Side chain choices in a minibinder for acyl-coenzyme A thioesterase 13

A histidine, able both to pack against neighbours and to form hydrogen bonds, stood beside a nonpolar patch on the target, acyl-coenzyme A thioesterase 13 from a flowering plant. Every structure and binding outcome described here was computed rather than measured.

Target sequence: MEKAKEYLSVPEDEAEAVSRLTVPARPPGNYPSYYESFTLRGLIVDRVERGLIVCTFTVPSRLADHSGNLATGAIANLVDEIGYAVLHVEGVPICVSVNMSISYLSTAKAGDKLEITSKVLGQRGAYSGTMVLLRNKESGEIIAEGRHSLFSPHASKL

Starting 90-residue binder: MSLKEKFKRLVRQMVRVIVAHYGDQNHPEVQKMIEILEEEAKKFKKDGLTEEEIKAIFDEVLEELKNEFPIAFLKAYGVYRQNYEKIVKN

The predicted pose of the binder on its target:
Amino acid sequence: MEKAKEYLSVPEDEAEAVSRLTVPARPPGNYPSYYESFTLRGLIVDRVERGLIVCTFTVPSRLADHSGNLATGAIANLVDEIGYAVLHVEGVPICVSVNMSISYLSTAKAGDKLEITSKVLGQRGAYSGTMVLLRNKESGEIIAEGRHSLFSPHASKL
Amino acid sequence: MSLKEKFKRLVRQMVRVIVAHYGDQNHPEVQKMIEILEEEAKKFKKDGLTEEEIKAIFDEVLEELKNEFPIAFLKAYGVYRQNYEKIVKN
Repeated sequence: MEKAKEYLSVPEDEAEAVSRLTVPARPPGNYPSYYESFTLRGLIVDRVERGLIVCTFTVPSRLADHSGNLATGAIANLVDEIGYAVLHVEGVPICVSVNMSISYLSTAKAGDKLEITSKVLGQRGAYSGTMVLLRNKESGEIIAEGRHSLFSPHASKL
Repeated sequence: MSLKEKFKRLVRQMVRVIVAHYGDQNHPEVQKMIEILEEEAKKFKKDGLTEEEIKAIFDEVLEELKNEFPIAFLKAYGVYRQNYEKIVKN
């Protein structure tokens, strides 16, 4: 049981550092959540077109697991946030997520540069479908691929 | 402050409202800000701004966002594109 206690312990300086993580300054109000900003900080938008965004994302250590690999939960957050962001580019009414399906095909290490591509796949009434593809920029290896179904509650009022 | 700087300040305010409401063009506050900006663009044109200058100011503000606040840029871009004609070419 001592090994389990040690594994679950967080050093005091690390606990303090985590508690001080802040979202970069923006006027208060309807800012992105801390979680959204914690995931996406460092994202570089390379290309924006109708139904398409392409970004560069260098895997930060804050999103790496104990092995130094981009955590599966962080990949899920990237699919969630960027798969929704492509609908913002389209001006689609505010959506909520209905389903995400993610295939984890390889790993990425902290410091790796990823190309993250998101596309609108289709729209039917209040439903939208998007995809997100994470690819290692240097090797070309596909890290993960996600599909994201979203529903726009306010579209039913029109 | 120059005419361009005054208008650029107004464009930045529009973007702030859009981002505060998650890029929701249908939000009453976003709609209100778009209407204000449409009216102000007409006044600034009457005072000497060209359509080319108005477009350049929007491009500058969006480029600043893309470089500094890429999350906010993604949220704002869609609303801008959909209202571009209404504000720039009105």

The binder initially engaged mainly through helix 4. Its Ile71, Phe73, Leu74 and Tyr77 covered nonpolar side chains, while its Lys75 and Arg81 formed salt bridges with target Glu36 and Glu90, respectively. Each design added mutations to the best binder so far, called the baseline.

Design 1 combined p.Tyr22Asn, p.Phe69His and p.Ile71Leu, which left predicted binding essentially unmoved. In a binder loop, Asn22 rested on target Tyr31 and Ile94, which tyrosine had only grazed. Leu71 kept target Leu40 but traded Pro32 for Tyr31. The mutations were dropped.

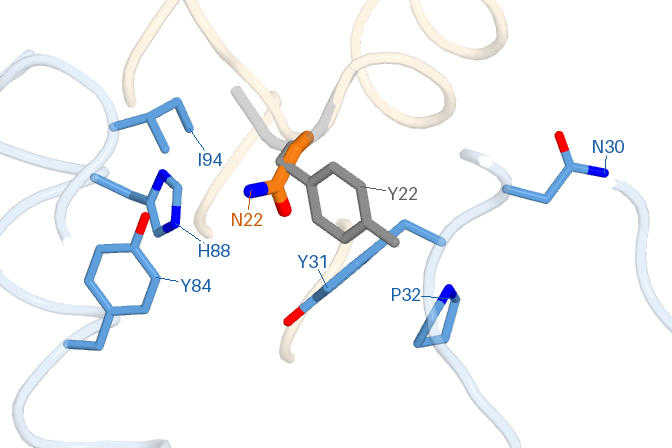
The p.Tyr22Asn mutation near target Tyr31, His88 and Ile94, with the old side chain gray, the new one orange and target residues blue. Here and below, any dashes link polar atoms that lie close in one sampled model; only those that persist from model to model count as bonds in the text.

Design 2, with p.Ala20Glu, p.Gln25Pro and p.Gln82Asn, was a better predicted binder and became the baseline. Loop residue Pro25 lay against target Val92 and Pro93, where glutamine had made no lasting contact. Asn82 retained a hydrogen bond to the target Glu90 backbone, and Glu20 only brushed the surface. Proline's nonpolar ring plausibly helped, although its effect was not isolated.

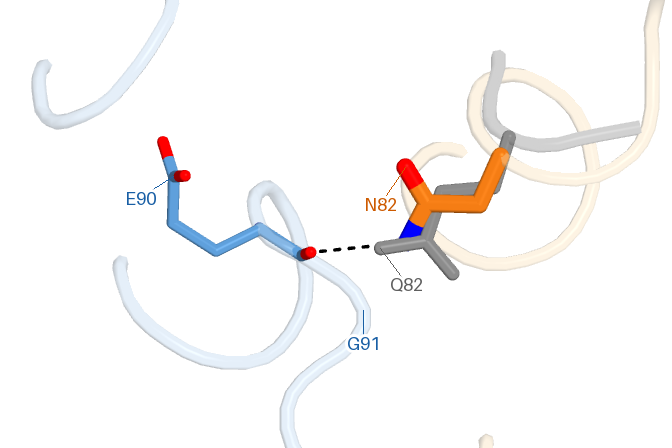
The p.Gln82Asn mutation beside target Glu90 and Gly91.

Design 3 carried p.Gln13Leu, p.Ile71Met and p.Leu74Phe, and was predicted to bind more tightly. Met71 reached beyond target Leu40 to Glu36 and Ala85. Phe74 kept leucine's contacts with target Val45, Ile53 and Ala85 and added Val89, suggesting fuller coverage of the patch. Leu13 made no steady contact. All three mutations entered the baseline.

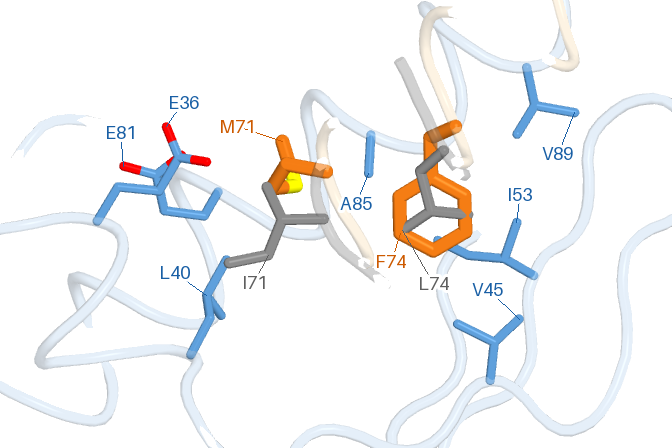
The p.Leu74Phe and p.Ile71Met mutations among target Leu40, Val45, Ile53, Ala85 and Val89.

With p.Asn67Gly, p.Met71Ser and p.Arg81Val in design 4, computed binding stayed level, and the baseline stood. Gly67 lost a hydrogen bond to the target Val45 backbone, Ser71 exchanged methionine's contacts for target Pro32, and Val81 lost the salt bridge to target Glu90. New hydrogen bonds from binder Asn82 to target Arg50 and Val89 may have compensated.

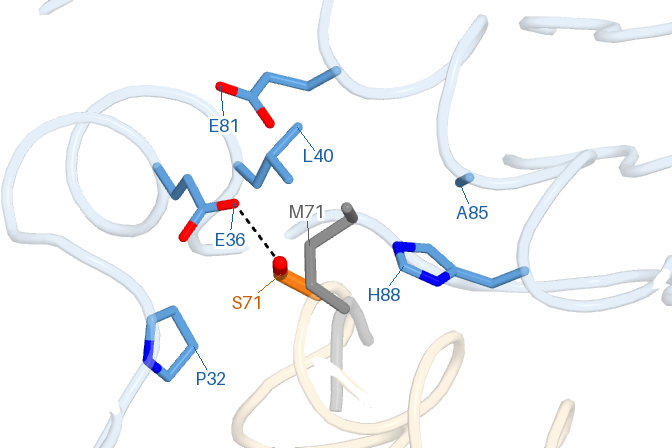
The p.Met71Ser mutation near target Pro32, Glu36, Leu40 and Ala85.

With p.Phe74Asp alone in design 5, predicted binding was far weaker than the baseline's. The binder could no longer be placed reliably on the target. Replacing the ring with a carboxylate probably removed nonpolar packing and made it costly to bury this position away from water.

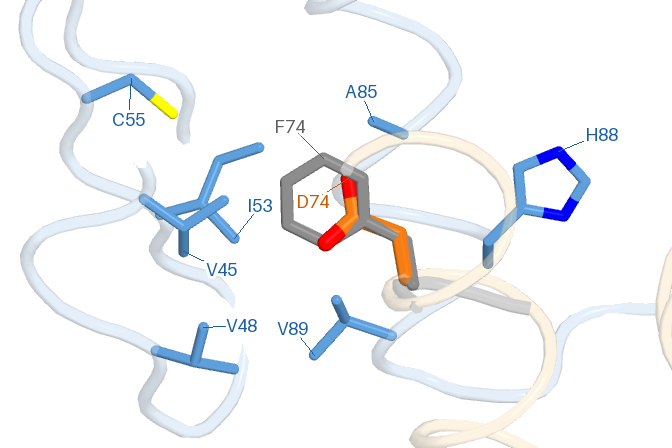
The p.Phe74Asp variant laid onto the earlier pose, near target Val45, Ile53, Ala85 and Val89.

For p.Asn26Gln in design 6, the computed effect was inconsequential, and asparagine stayed. The longer loop residue still touched target Pro93 and added Ala155, but hydrogen bonded to Ser156 instead of the His154 backbone, apparently an even exchange.

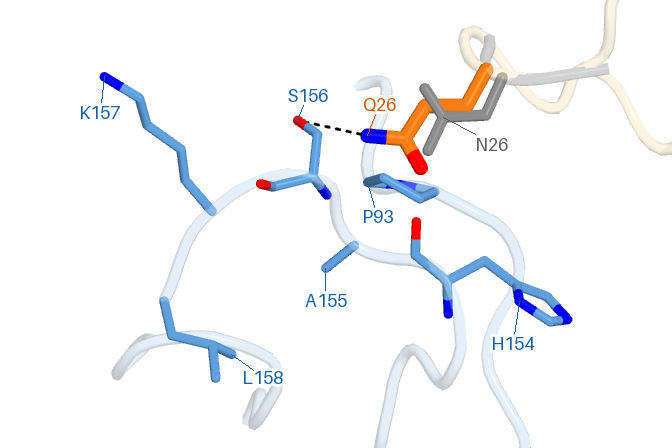
The p.Asn26Gln mutation near target Pro93, His154, Ala155 and Ser156.

Design 7 introduced p.Tyr22Phe, which pushed predicted binding neither way and was not kept. The ring remained on target Ile94 while trading Asn30 for Gly29, so the tyrosine hydroxyl seemed to contribute little.

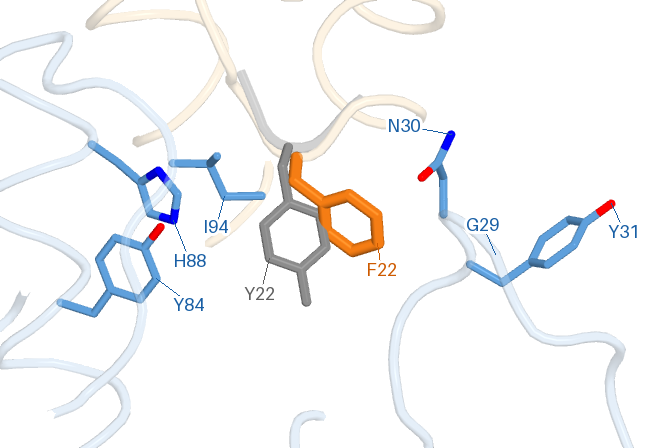
The p.Tyr22Phe mutation near target Gly29, Asn30 and Ile94.

Design 8, with p.Tyr22Leu, p.Pro25Thr and p.Met71Tyr, was a much worse predicted binder than the baseline. Leu22 retained target Ile94, but Thr25 gave up proline's packing against target Val92 and Pro93. The bulky Tyr71 met target Pro32 and Leu40, losing Glu36 and Ala85. Either loss could have contributed.

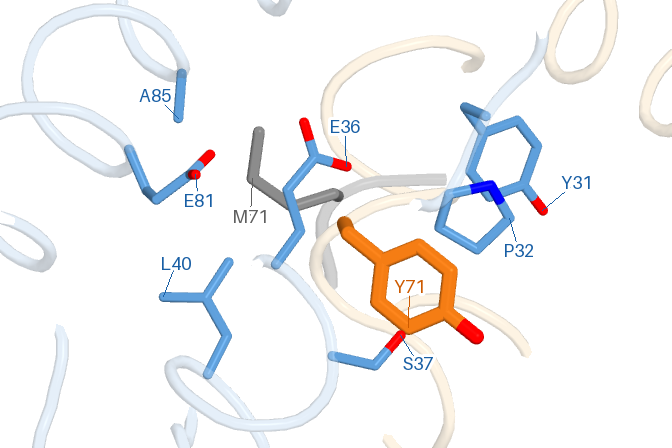
The p.Met71Tyr mutation near target Pro32, Glu36, Leu40 and Ala85.

Design 9 carried p.His21Thr, p.Gly78Arg and p.Arg81Tyr, and was predicted to bind far more loosely. Tyr81 lacked lasting contacts, and Thr21 remained peripheral. Arg78 took over the hydrogen bond to the target Val89 backbone, with its charge near target Arg50. The binder shifted, perhaps to accommodate arginine where glycine had been, and its Asp24 and Pro25 lost their packing on the target loop from Val92 to Ile94.

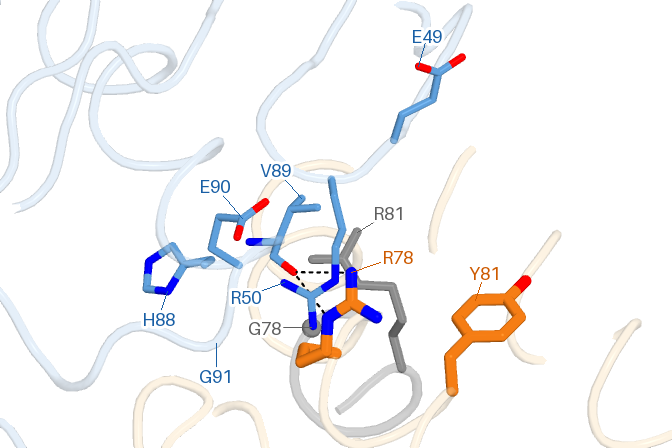
The p.Gly78Arg and p.Arg81Tyr mutations near target Arg50, Val89 and Glu90.

With p.Asn26Gln, p.Lys75Asn and p.Arg81Trp in design 10, modelled binding fell sharply. Asn75 hydrogen bonded to target His88, while Trp81 leaned on target Arg50 without arginine's bonds to Val89 and Glu90. Binder Phe74 also lost target Val89. Because Gln26 alone had been neutral, the helix 4 mutations were the likelier cause.

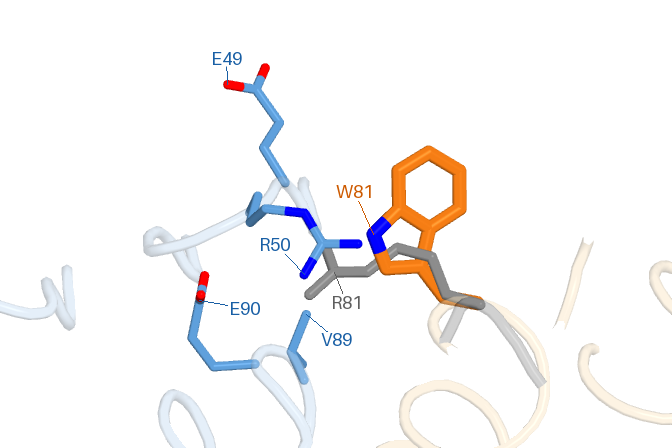
The p.Arg81Trp mutation beside target Arg50, Val89 and Glu90.

With p.Val19Gln, p.Met71Ser and p.Asn82Asp in design 11, predicted binding was much weaker than the baseline's. Gln19 gained target Tyr31, and Asp82 formed a salt bridge with target Arg50 in place of the bond to the Glu90 backbone. However, Ser71 only skimmed target Leu40, and binder Arg81 lost its salt bridge. Ser71 had been tolerated in design 4, so the combination probably mattered.

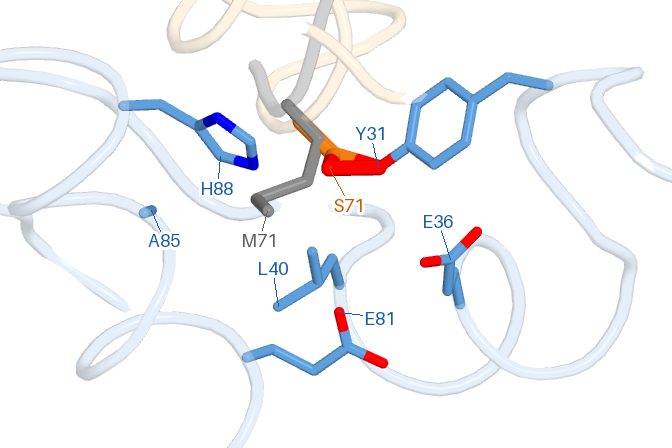
The p.Met71Ser mutation near target Glu36, Leu40 and Ala85.

For p.Phe74Leu in design 12, the computed effect was detrimental. Leucine retained target Val45, Ile53 and Val89 and gained Val48, but lost Ala85. This isolated reversal suggested that the larger, flat ring fitted the patch better and had contributed to the gain in design 3.

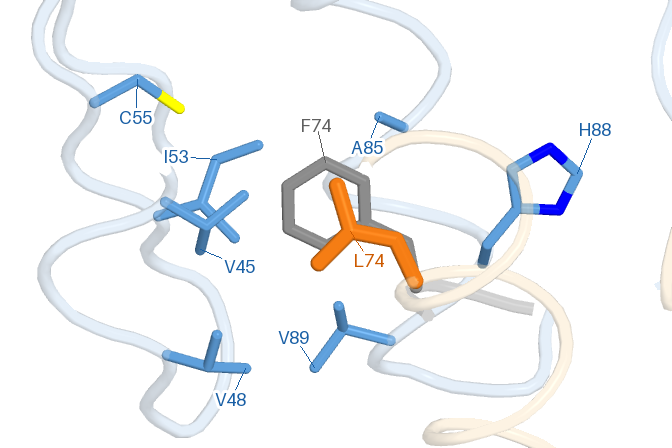
The p.Phe74Leu mutation among target Val45, Val48, Ile53, Ala85 and Val89.

Design 13 combined p.Ile18Leu, p.Asp24Glu and p.Arg81Asn, which pushed predicted binding downward. Leu18 stayed off the interface, and Glu24 preserved aspartate's packing and hydrogen bond with target Ile94. The short Asn81 lost arginine's contacts, while binder Pro25 and Asn26 lost target Val92 and His154, respectively, leaving several possible causes.

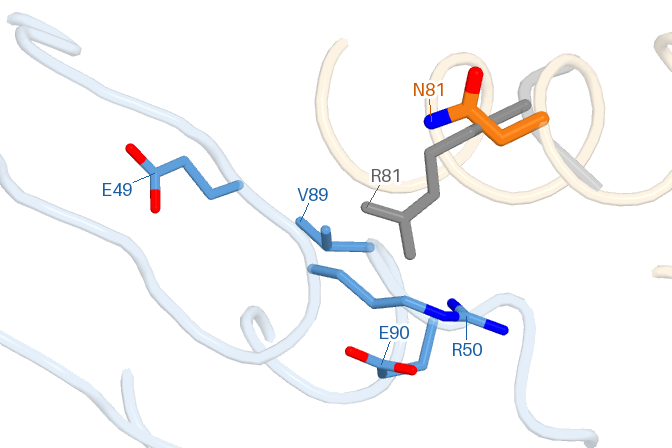
The p.Arg81Asn mutation near target Arg50, Val89 and Glu90.

Design 14, with p.Glu20Ala, p.Asn67Glu and p.Lys75Glu, was a worse predicted binder than the baseline. Ala20 on helix 1 lost a hydrogen bond to target Tyr31, and Glu67 on helix 3 lost one to the target Val45 backbone. Glu75 still touched target His88, although its negative charge may have been unwelcome near target Glu36.

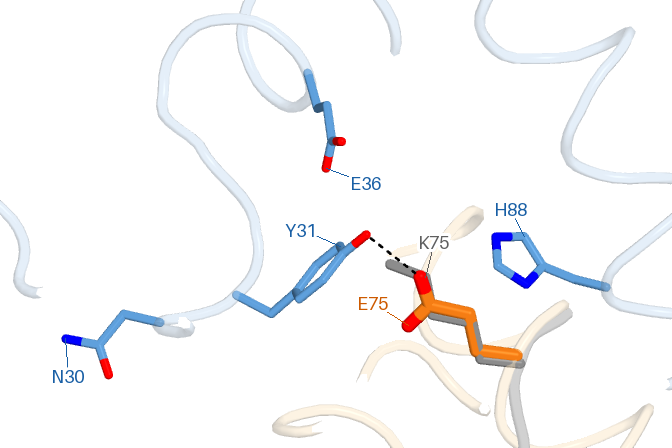
The p.Lys75Glu mutation near target Tyr31, Glu36 and His88.

Design 15 carried p.Glu20Asn, p.Phe74Tyr and p.Lys75Ser, and was expected to bind much more loosely. Asn20 lost the bond to target Tyr31, and Ser75 replaced packing on target His88 with a hydrogen bond. Tyr74 kept all of phenylalanine's partners and added target Val48. Burying its hydroxyl among nonpolar groups may have been costly, but this was not tested alone.

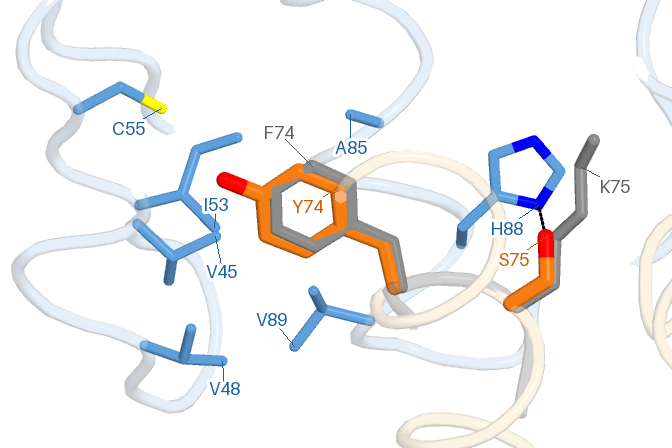
The p.Phe74Tyr and p.Lys75Ser mutations near target Val45, Ile53, His88 and Val89.

With p.Tyr22Gln alone in design 16, predicted binding rose, giving a new baseline. Glutamine kept target Ile94 and relinquished Asn30. These contacts did not explain the improvement.

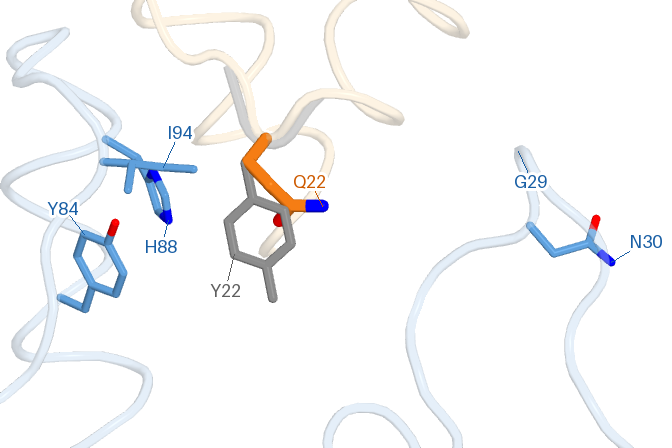
The p.Tyr22Gln mutation near target Asn30, His88 and Ile94.

With p.Phe74Leu, p.Lys75Arg and p.Asn82Gly in design 17, modelled binding was far weaker than the new baseline's. Arg75 gained a salt bridge to target Glu36 and a hydrogen bond to His88. These apparently could not offset Leu74 losing target Ala85 and Val89 and Gly82 losing the bond to the target Glu90 backbone.

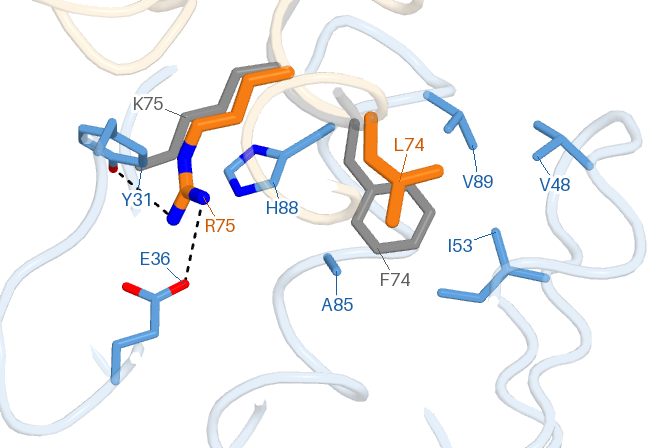
The p.Phe74Leu and p.Lys75Arg mutations near target Glu36, Ile53, Ala85 and His88.

For p.Lys75Gln in design 18, the computed effect was negligible, and lysine stayed. Gln75 kept packing against target His88 and hydrogen bonded to it and Tyr31, while binder Asn82 lost its bond to target Glu90, possibly cancelling any gain.

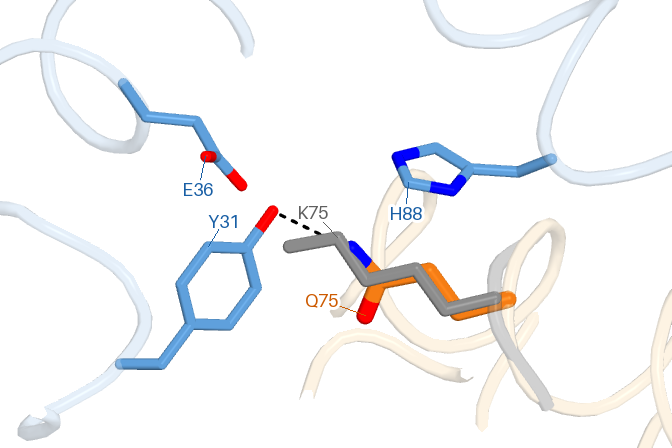
The p.Lys75Gln mutation near target Tyr31, Glu36 and His88.

Design 16 was the best overall, with a confidently modelled interface and far better predicted binding than the start. It carried p.Gln13Leu, p.Ala20Glu, p.Tyr22Gln, p.Gln25Pro, p.Ile71Met, p.Leu74Phe and p.Gln82Asn.

Final sequence: MSLKEKFKRLVRLMVRVIVEHQGDPNHPEVQKMIEILEEEAKKFKKDGLTEEEIKAIFDEVLEELKNEFPMAFFKAYGVYRNNYEKIVKN

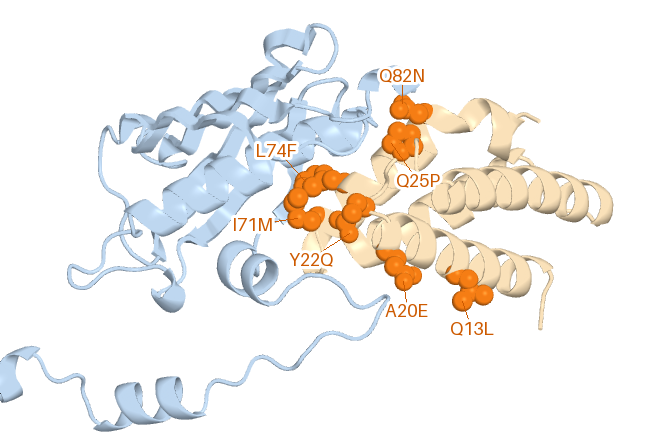
The final complex, with the target pale blue, the binder pale orange and side chains that differ from the start as orange spheres.

The predictions favored a nonpolar face on binder helix 4, centred on Phe74 against target Val45, Ile53, Ala85 and Val89 and flanked by binder Met71, Phe73 and Tyr77. In the binder loop they favored Gln22 over tyrosine beside target Ile94 and, less certainly, Pro25 against target Val92 and Pro93. Around this core, binder Asn26, Asn67, Arg81 and Asn82 hydrogen bonded to the target backbone, and either lysine or glutamine at binder position 75 suited target His88.

The predictions disfavored leucine and especially aspartate at binder position 74. Evidence from combined mutations also argued against binder Tyr74, Tyr71, Arg78 and aromatic residues at position 81, although Arg81 was replaceable by valine in one setting. Added hydrogen bonds or salt bridges did not reliably improve predicted binding, particularly when nonpolar packing was lost.